# Substitutions in a minibinder against a Bacillus endonuclease

Target, a group I intron-associated PD-(D/E)XK endonuclease from Bacillus, or possibly one domain of it: MAHKEETIGKFAELIARAALMAAGWSGVSKPETEEPYDILAAEPVTGAIKRIQVKTIRDRRDSRGCLTVSGRKNTGQAYTKADTDYFIGVLIEDHETKAYMFECRNITDYWMPRKNEGVRAWHELKLNLDRAFLAALENEAEAV

Starting minibinder, 81 residues: LSPDIDLPRLLRLIRRSAVAYVRRNRAAGATATDAELVEGFQDYFLAPPAPEAGLDSPEILDEIEAYLATFDYSELFEEAR

Predicted complex (target, then binder):
């Protein structure tokens, strides 16, 4: 059964914050004011503050392997690096939900790279919370 | 390129798609550099599979990806203006 677009969007935002926490991001929060990004969070290890826009992933081009994210605002204008540092695309499937993170590159639409490698790769954020993994990241951050 | 690739058809598809891609981004106020537009276009064009382009095997897609990496986009950027 399809959910309302507003409910789906709010669900995606909750998933994105959970995925960031599981990946070791800290200070994961939503802005109190209206901003062009949905999440403010600190990178694991470095602590660098980043802005993140959440989108739902669409399966396009009559192929189930063609995953896309719109980089457009409601106005139709493109998000730029002045608006956000990253996107998190949330894929909502019948039996699982996945989150992918990638940089804002000032373009209107993002297609997952064919081999999904290199600097443009969509990095999967696992939703599994692994306490040993998080402890290792905290130790690495303290050593810096 | 492999002789299995219909090069004239491929070139028409690249040209048409790239011009449309650049125009779409510019119309939306995108601030992408030429390099960012090229990279975005390559991801779009190589998205699996595009039957009208004959892009249906990994070997053919690898050849086309290598071709796109050496392609001269400067004329297309001028046309899209």
């Amino acid at each position: 059964m399809a959910h309302k677009e507003e409910t789906i969007g709010k669900f995606a935002e909750l998933i994105a914050r959970a995925a960031l926490m599981a990946a070791g991001w800290s200070g994961v929060s939503k802005p109190e004011t209206e901003e062009p990004y949905d999440i403010l969070a600190a990178e694991p290890v470095t602590g660098a503050i980043k802005r993140i826009q959440v989108k739902t992933i669409r399966d396009r081009r009559d192929s189930r392997g063609c995953l896309t994210v719109s980089g457009r605002k409601n106005t139709g204008q493109a998000y730029t690096k002045a608006d956000t540092d990253y996107f998190i695309g949330v894929l909502i499937e019948d039996h699982e939900t996945k989150a992918y993170m990638f940089e804002c590159r000032n373009i209107t639409d993002y297609w997952m790279p064919r081999k999904n490698e290199g600097v443009r790769a969509w990095h999967e954020l696992k939703l599994n919370l692994d306490r040993a993994f998080l402890a290792a990241l905290e130790n690495e951050a303290e050593a810096v | 390129l492999s002789p299995d690739i219909d090069l004239p058809r491929l070139l028409r598809l690249i040209r048409r798609s790239a011009v449309a891609y650049v125009r779409r981004n510019r119309a939306a106020g995108a601030t992408a550099t030429d390099a960012e537009l090229v990279e975005g276009f390559q991801d779009y064009f190589l998205a699996p599979p595009a039957p009208e382009a004959g892009l249906d095997s990994p070997e053919i897609l690898d050849e086309i990806e290598a071709y796109l990496a050496t392609f001269d986009y400067s004329e297309l950027f001028e046309e899209a203006r």

The site was mostly loops, with some strand. The binder's first helix and the following loop met the target's Asn106 to Thr108, Ala78 and Thr80. Its second and third helices faced the target's Trp111 and the basic Arg105, Arg114, Lys115 and Arg120.

All structures and binding effects here were inferred by computation, not observed. Each variant was compared with the parent sequence, the best design up to that point.

## 1. Ala32 to Phe

We began in the binder's loop, where Ala32 lay against the target's Asn106 and shared a backbone hydrogen bond with it. Predicted binding for the Phe variant was far weaker than for the parent sequence. The ring still touched Asn106, but the hydrogen bond disappeared, and the binder's Thr31 left the target's Thr80. The bulk probably displaced the loop.

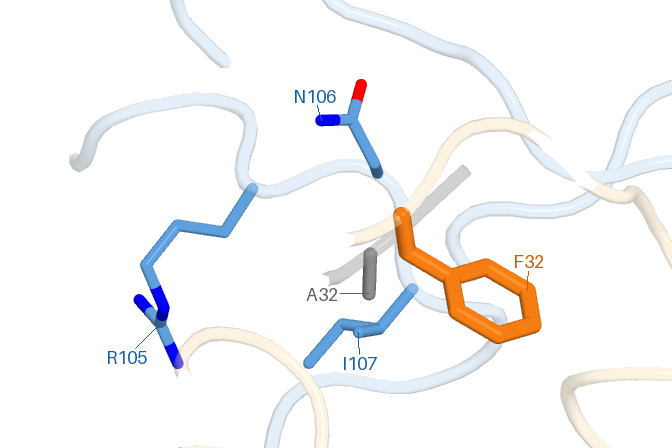
Ala32 (gray) to Phe (orange), with the target's Arg105, Asn106 and Ile107 in blue. The close-ups each come from a single predicted structure, whose polar contacts are dashed; some don't hold up in repeat predictions, and the text doesn't count them.

## 2. Leu37 to Phe

Leu37, in the binder's second helix, only grazed the target's Ile107. With Phe there, predicted association was on par with the parent sequence. The ring settled against Ile107, a reasonable hydrophobic pairing that brought no evident benefit.

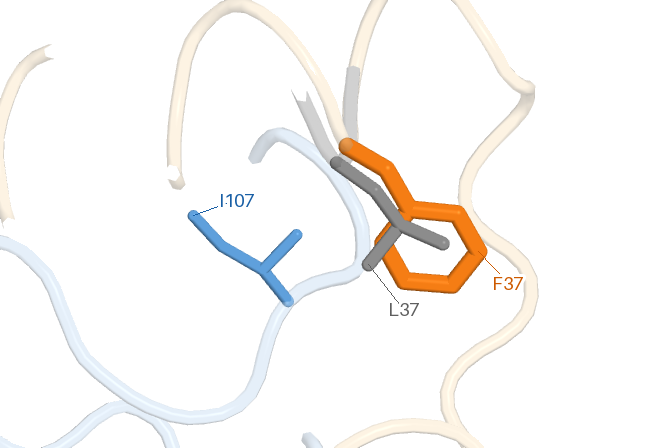
Leu37 to Phe, with the target's Ile107.

## 3. Leu46 to Tyr

Further along that helix, Leu46 rested on the target's Arg114. Carrying Tyr, the modelled complex appeared less stable than with the parent sequence. Tyr kept the contact, and aromatic rings often pair well with arginine, so the contacts left this loss unexplained.

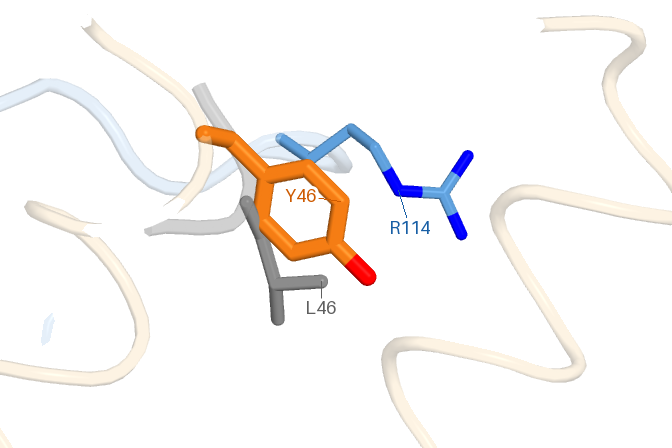
Leu46 to Tyr, with the target's Arg114.

## 4. Ala18 to Phe

Ala18, in the binder's first helix, had no lasting contact with the target. The Phe variant's affinity was estimated to be higher than that of the parent sequence, and we carried it forward. Phe made no lasting contact either. It may have improved packing within the binder, but the interface offered no explanation.

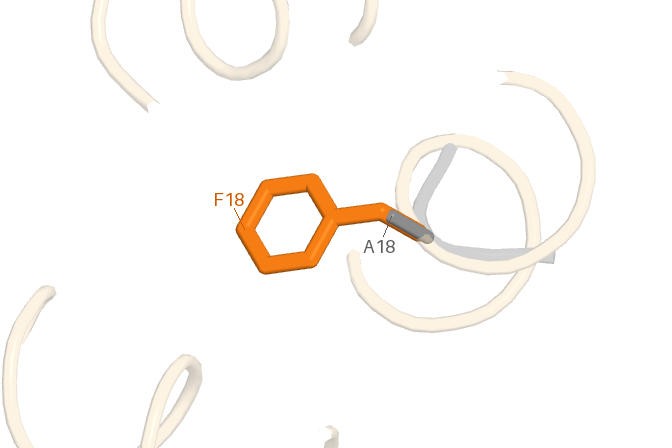
Ala18 to Phe, with no target residue near enough to draw.

## 5. Ala30 to Tyr

Back in the binder's loop, Ala30 brushed the target's Ala78, Asn106, Ile107 and Thr108. With Tyr in place, the binder was predicted to bind far worse. It shifted on the target, Tyr found no stable partner, and the binder's Thr31 and Ala32 lost their hydrogen bonds to Asn106. There was probably no room for a ring.

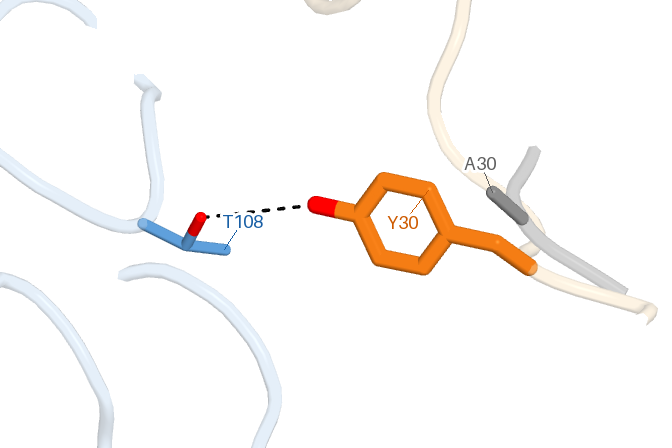
Ala30 to Tyr, with the target's Thr108 and the old binder overlaid on the new pose.

## 6. Pro51 to Asp

Pro51, in the binder's second helix, leaned on the target's Arg64. Introduced into the parent sequence, Asp preserved predicted binding. It formed no salt bridge with Arg64 and lost the contact altogether, suggesting that this contact mattered little.

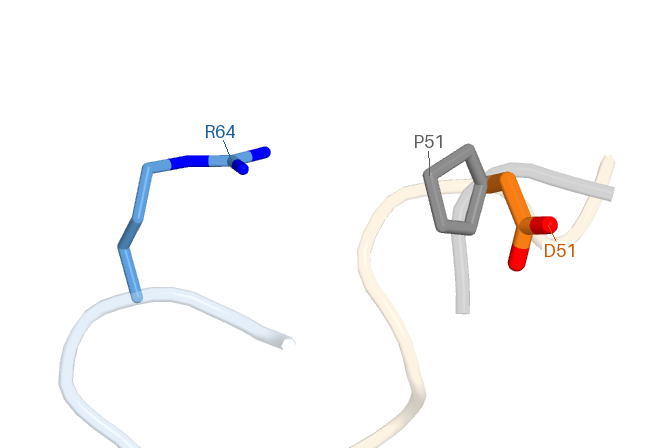
Pro51 to Asp, with the target's Arg64.

## 7. Asn25 to Gly

Asn25, in the binder's first helix, nestled against the target's Ile107 and Thr108, hydrogen bonding to both the backbone and side chain of Thr108. Computed binding strength for the Gly variant was lower than for the parent sequence. Gly kept only a faint touch on Thr108, and the binder's Thr31 and Ala32 lost their hydrogen bonds to the target's Asn106. The amide had likely anchored the neighboring loop too.

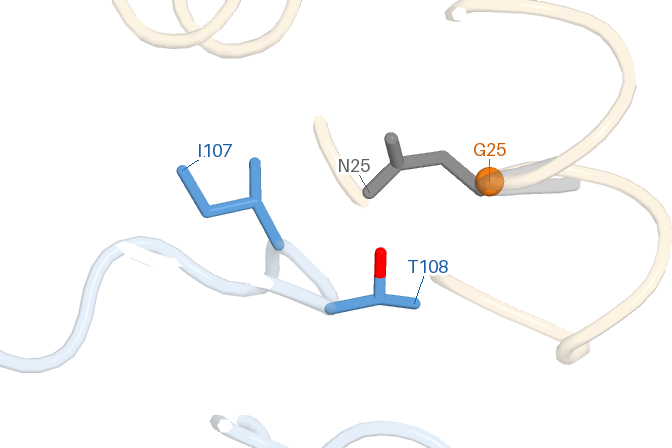
Asn25 to Gly, with the target's Ile107 and Thr108.

## 8. Pro48 to Ser

Pro48, in the binder's second helix, touched the target's Cys66 and hydrogen bonded through its backbone to the target's Arg61. With Ser, predicted association matched the parent sequence. Ser also hydrogen bonded to Arg61, while the binder's Ala47 took up Cys66 and its Pro49 met the target's Arg64. It looked like an even trade.

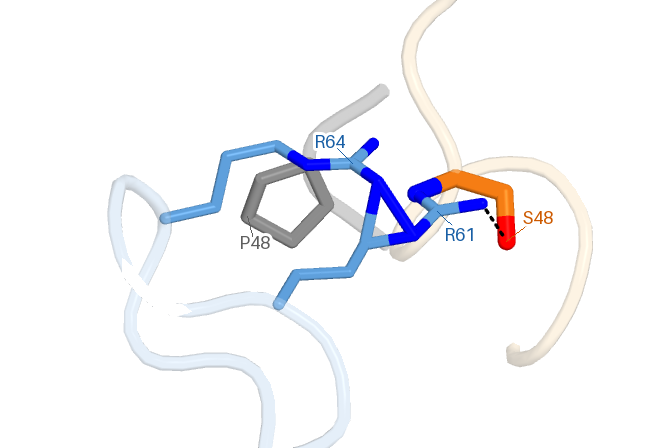
Pro48 to Ser, with the target's Arg61 and Arg64 and the old binder overlaid on the new pose.

## 9. Ala32 to Gly

We returned to the binder's Ala32, with its packing and backbone hydrogen bond to the target's Asn106. Carrying Gly, the modelled complex appeared as stable as with the parent sequence. The packing went, but the hydrogen bond stayed. Taken with Phe, this suggested that the backbone mattered and the side chain mainly had to stay out of the way.

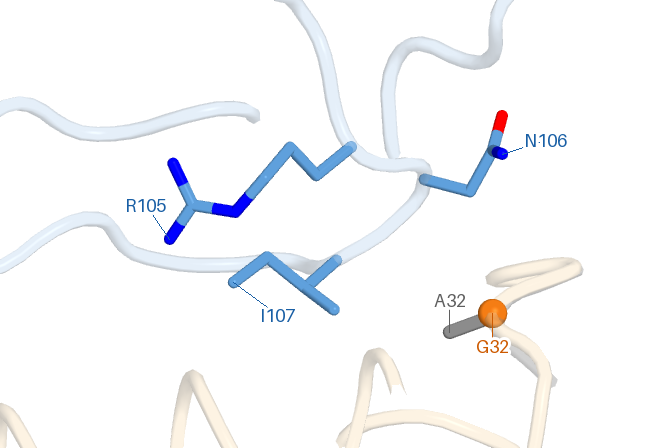
Ala32 to Gly, with the target's Arg105, Asn106 and Ile107.

## 10. Thr70 to Val

Thr70, in the binder's third helix, made no persistent target contact. The Val variant's affinity was estimated to be close to that of the parent sequence. Val also stayed clear of the target, which presumably made exchanging a hydroxyl for a methyl harmless.

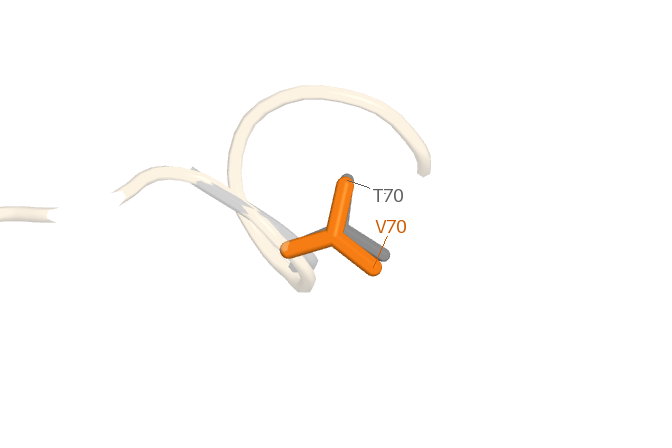
Thr70 to Val, with no target residue near enough to draw.

## 11. Pro51 to Gly

Next we revisited the binder's Pro51, which lay on the target's Arg64. With Gly in place, the binder was predicted to bind about the same. The contact vanished, although the binder's Pro49 now rested on Arg64. As with Asp, the proline ring seemed dispensable.

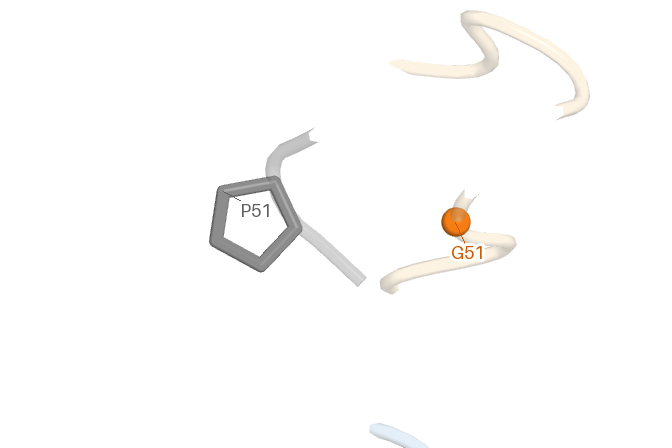
Pro51 to Gly, with the old binder overlaid on the new pose and no target residue near enough to draw.

## 12. Tyr21 to His

Tyr21, in the binder's first helix, skimmed the target's Ile107 and Asp109. Substituting His left predicted binding essentially unchanged. The smaller ring held no target contact, and the binder's Ala47 slipped off the target's Trp111. Neither loss seemed costly.

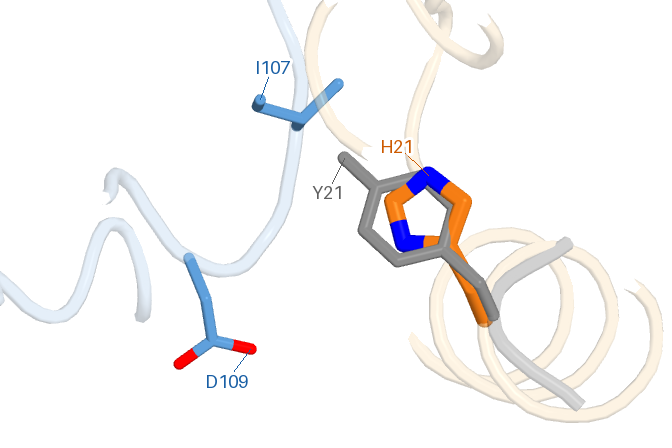
Tyr21 to His, with the target's Ile107 and Asp109.

## 13. Ala30 to Val

The binder's Ala30, in light contact with the target's Ala78 and Asn106 to Thr108, next became Val. Computed binding strength was lower than for the parent sequence. Val pressed against Asn106, but the binder's Thr31 and Ala32 lost their hydrogen bonds to that residue, and Thr31 left the target's Thr80. Even modest bulk apparently disturbed the loop, though at less cost than Tyr.

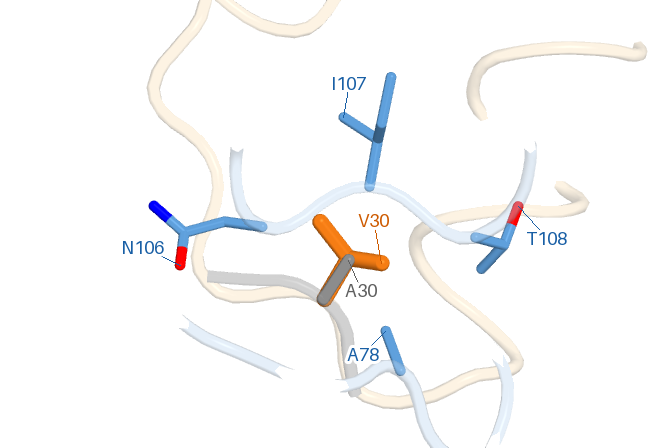
Ala30 to Val, with the target's Ala78, Asn106, Ile107 and Thr108.

## 14. Tyr44 to Arg

Tyr44, in the binder's second helix, sat against the target's Trp111. For the binder carrying Arg, predicted association was on par with the parent sequence. Arg covered Trp111 too, plausibly because its long chain and flat, charged tip both suit an aromatic face.

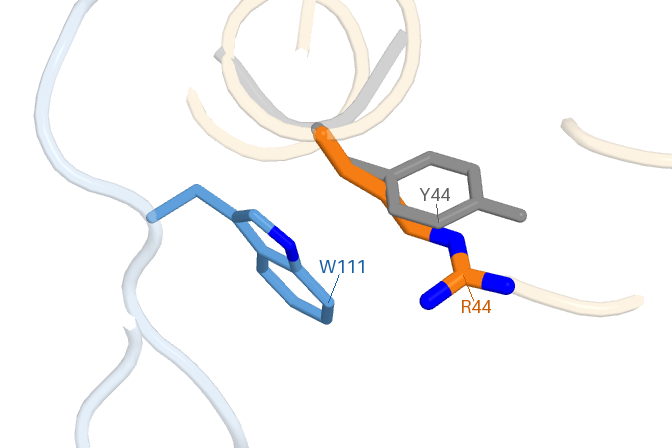
Tyr44 to Arg, with the target's Trp111.

## 15. Thr31 to Asn

Thr31, in the binder's loop, touched the target's Thr80 and hydrogen bonded to the target's Asn106. Carrying Asn, the modelled complex appeared as stable as with the parent sequence. Asn lay against both residues without that hydrogen bond, so this bond alone was probably not essential.

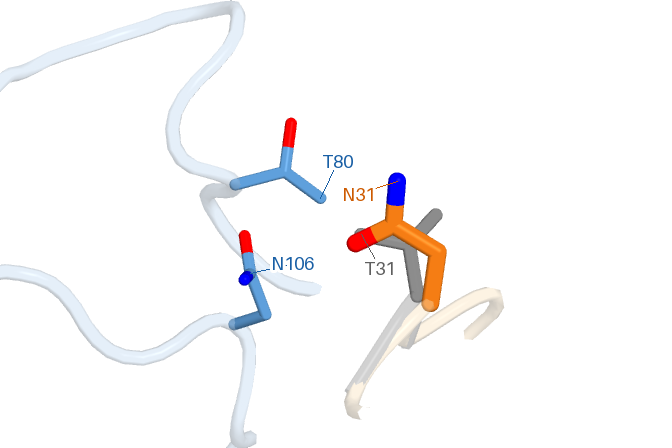
Thr31 to Asn, with the target's Thr80 and Asn106.

## 16. Ala50 to Glu

Ala50, in the binder's second helix, just reached the target's Arg61 and Arg64. The Glu variant's affinity was estimated to be close to that of the parent sequence. Glu engaged neither arginine, perhaps remaining in solvent.

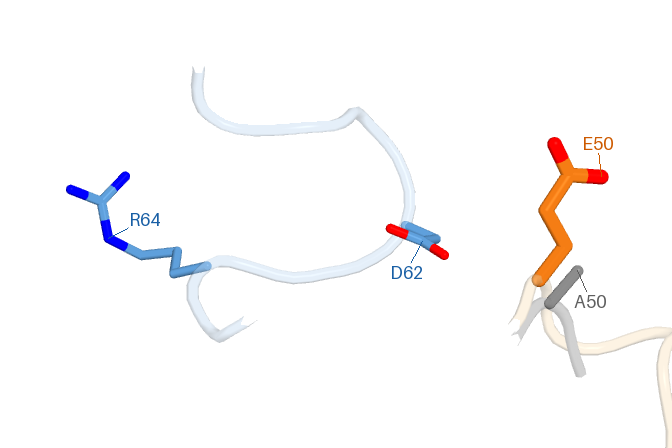
Ala50 to Glu, with the target's Asp62 and Arg64.

## 17. Pro49 to Val

Next door in the binder, Pro49 made a backbone hydrogen bond to the target's Arg64. With Val in place, the binder was predicted to bind better, and this variant became the parent sequence. Val itself held no target contact, but the binder's Pro48 now met the target's Trp111, and the binder's Arg24 formed a salt bridge with the target's Asp109. Removing a rigid proline may have let the binder seat more favorably.

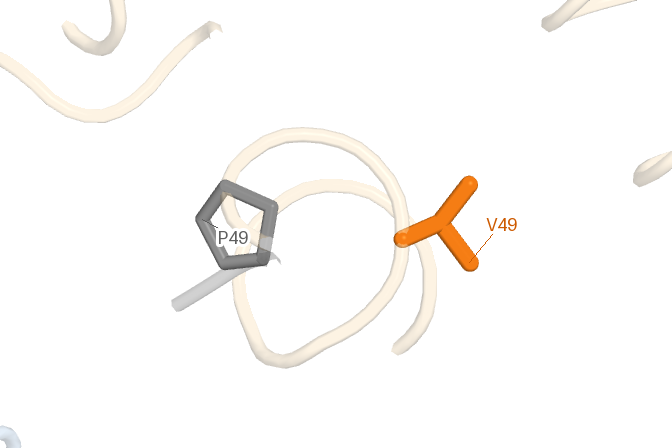
Pro49 to Val, with the old binder overlaid on the new pose and no target residue near enough to draw.

## 18. Arg24 to Lys

Arg24, in the binder's first helix, paired with the target's Asp109 while lying near the target's similarly charged Arg72. Introduced into the parent sequence, Lys preserved predicted binding, and we kept Arg. Lys retained both the salt bridge and the proximity to Arg72, so either positive side chain seemed to serve.

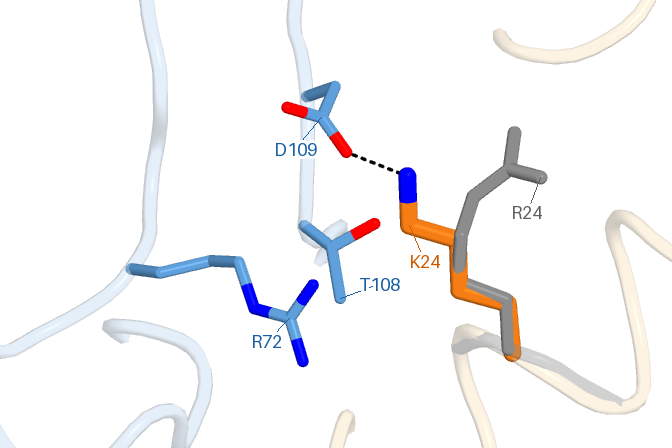
Arg24 to Lys, with the target's Arg72, Thr108 and Asp109.

## What this target wants from a binder

The best design combined Ala18 to Phe with Pro49 to Val. Its interface was modelled with confidence, and its predicted binding was far better than the starting design's.

Final sequence: LSPDIDLPRLLRLIRRSFVAYVRRNRAAGATATDAELVEGFQDYFLAPVAPEAGLDSPEILDEIEAYLATFDYSELFEEAR

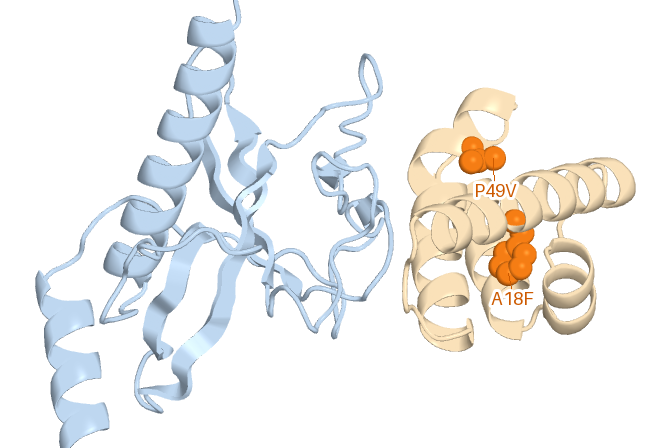
The whole final complex, with the target pale blue, the binder pale orange and the substituted side chains as orange spheres.

The predictions favored a close fit along the target's Asn106 to Thr108. On the binder, that meant the hydrogen-bonding Asn25, a small Ala30, and Ala or Gly at position 32. Bulk at 30 or 32 and Gly at 25 were the things to avoid: each broke the backbone hydrogen bond from position 32 to Asn106 and weakened predicted binding. Position 31 accepted Thr or Asn.

Elsewhere, the predictions accepted Tyr or Arg at binder position 44 against the target's Trp111, and Arg or Lys at 24 opposite the target's Asp109. They preferred Leu to Tyr at 46, against the target's Arg114. The binder's acidic Asp43, Asp62 and Glu65 paired with the target's basic patch of Arg105, Arg114, Lys115 and Arg120, though none was tested by substitution. Adding acids at binder positions 50 or 51 brought no predicted gain.

Finally, the predictions favored Phe18 and Val49, neither of which held a contact with the target. Their benefit was probably indirect, through the way the binder presented its other residues.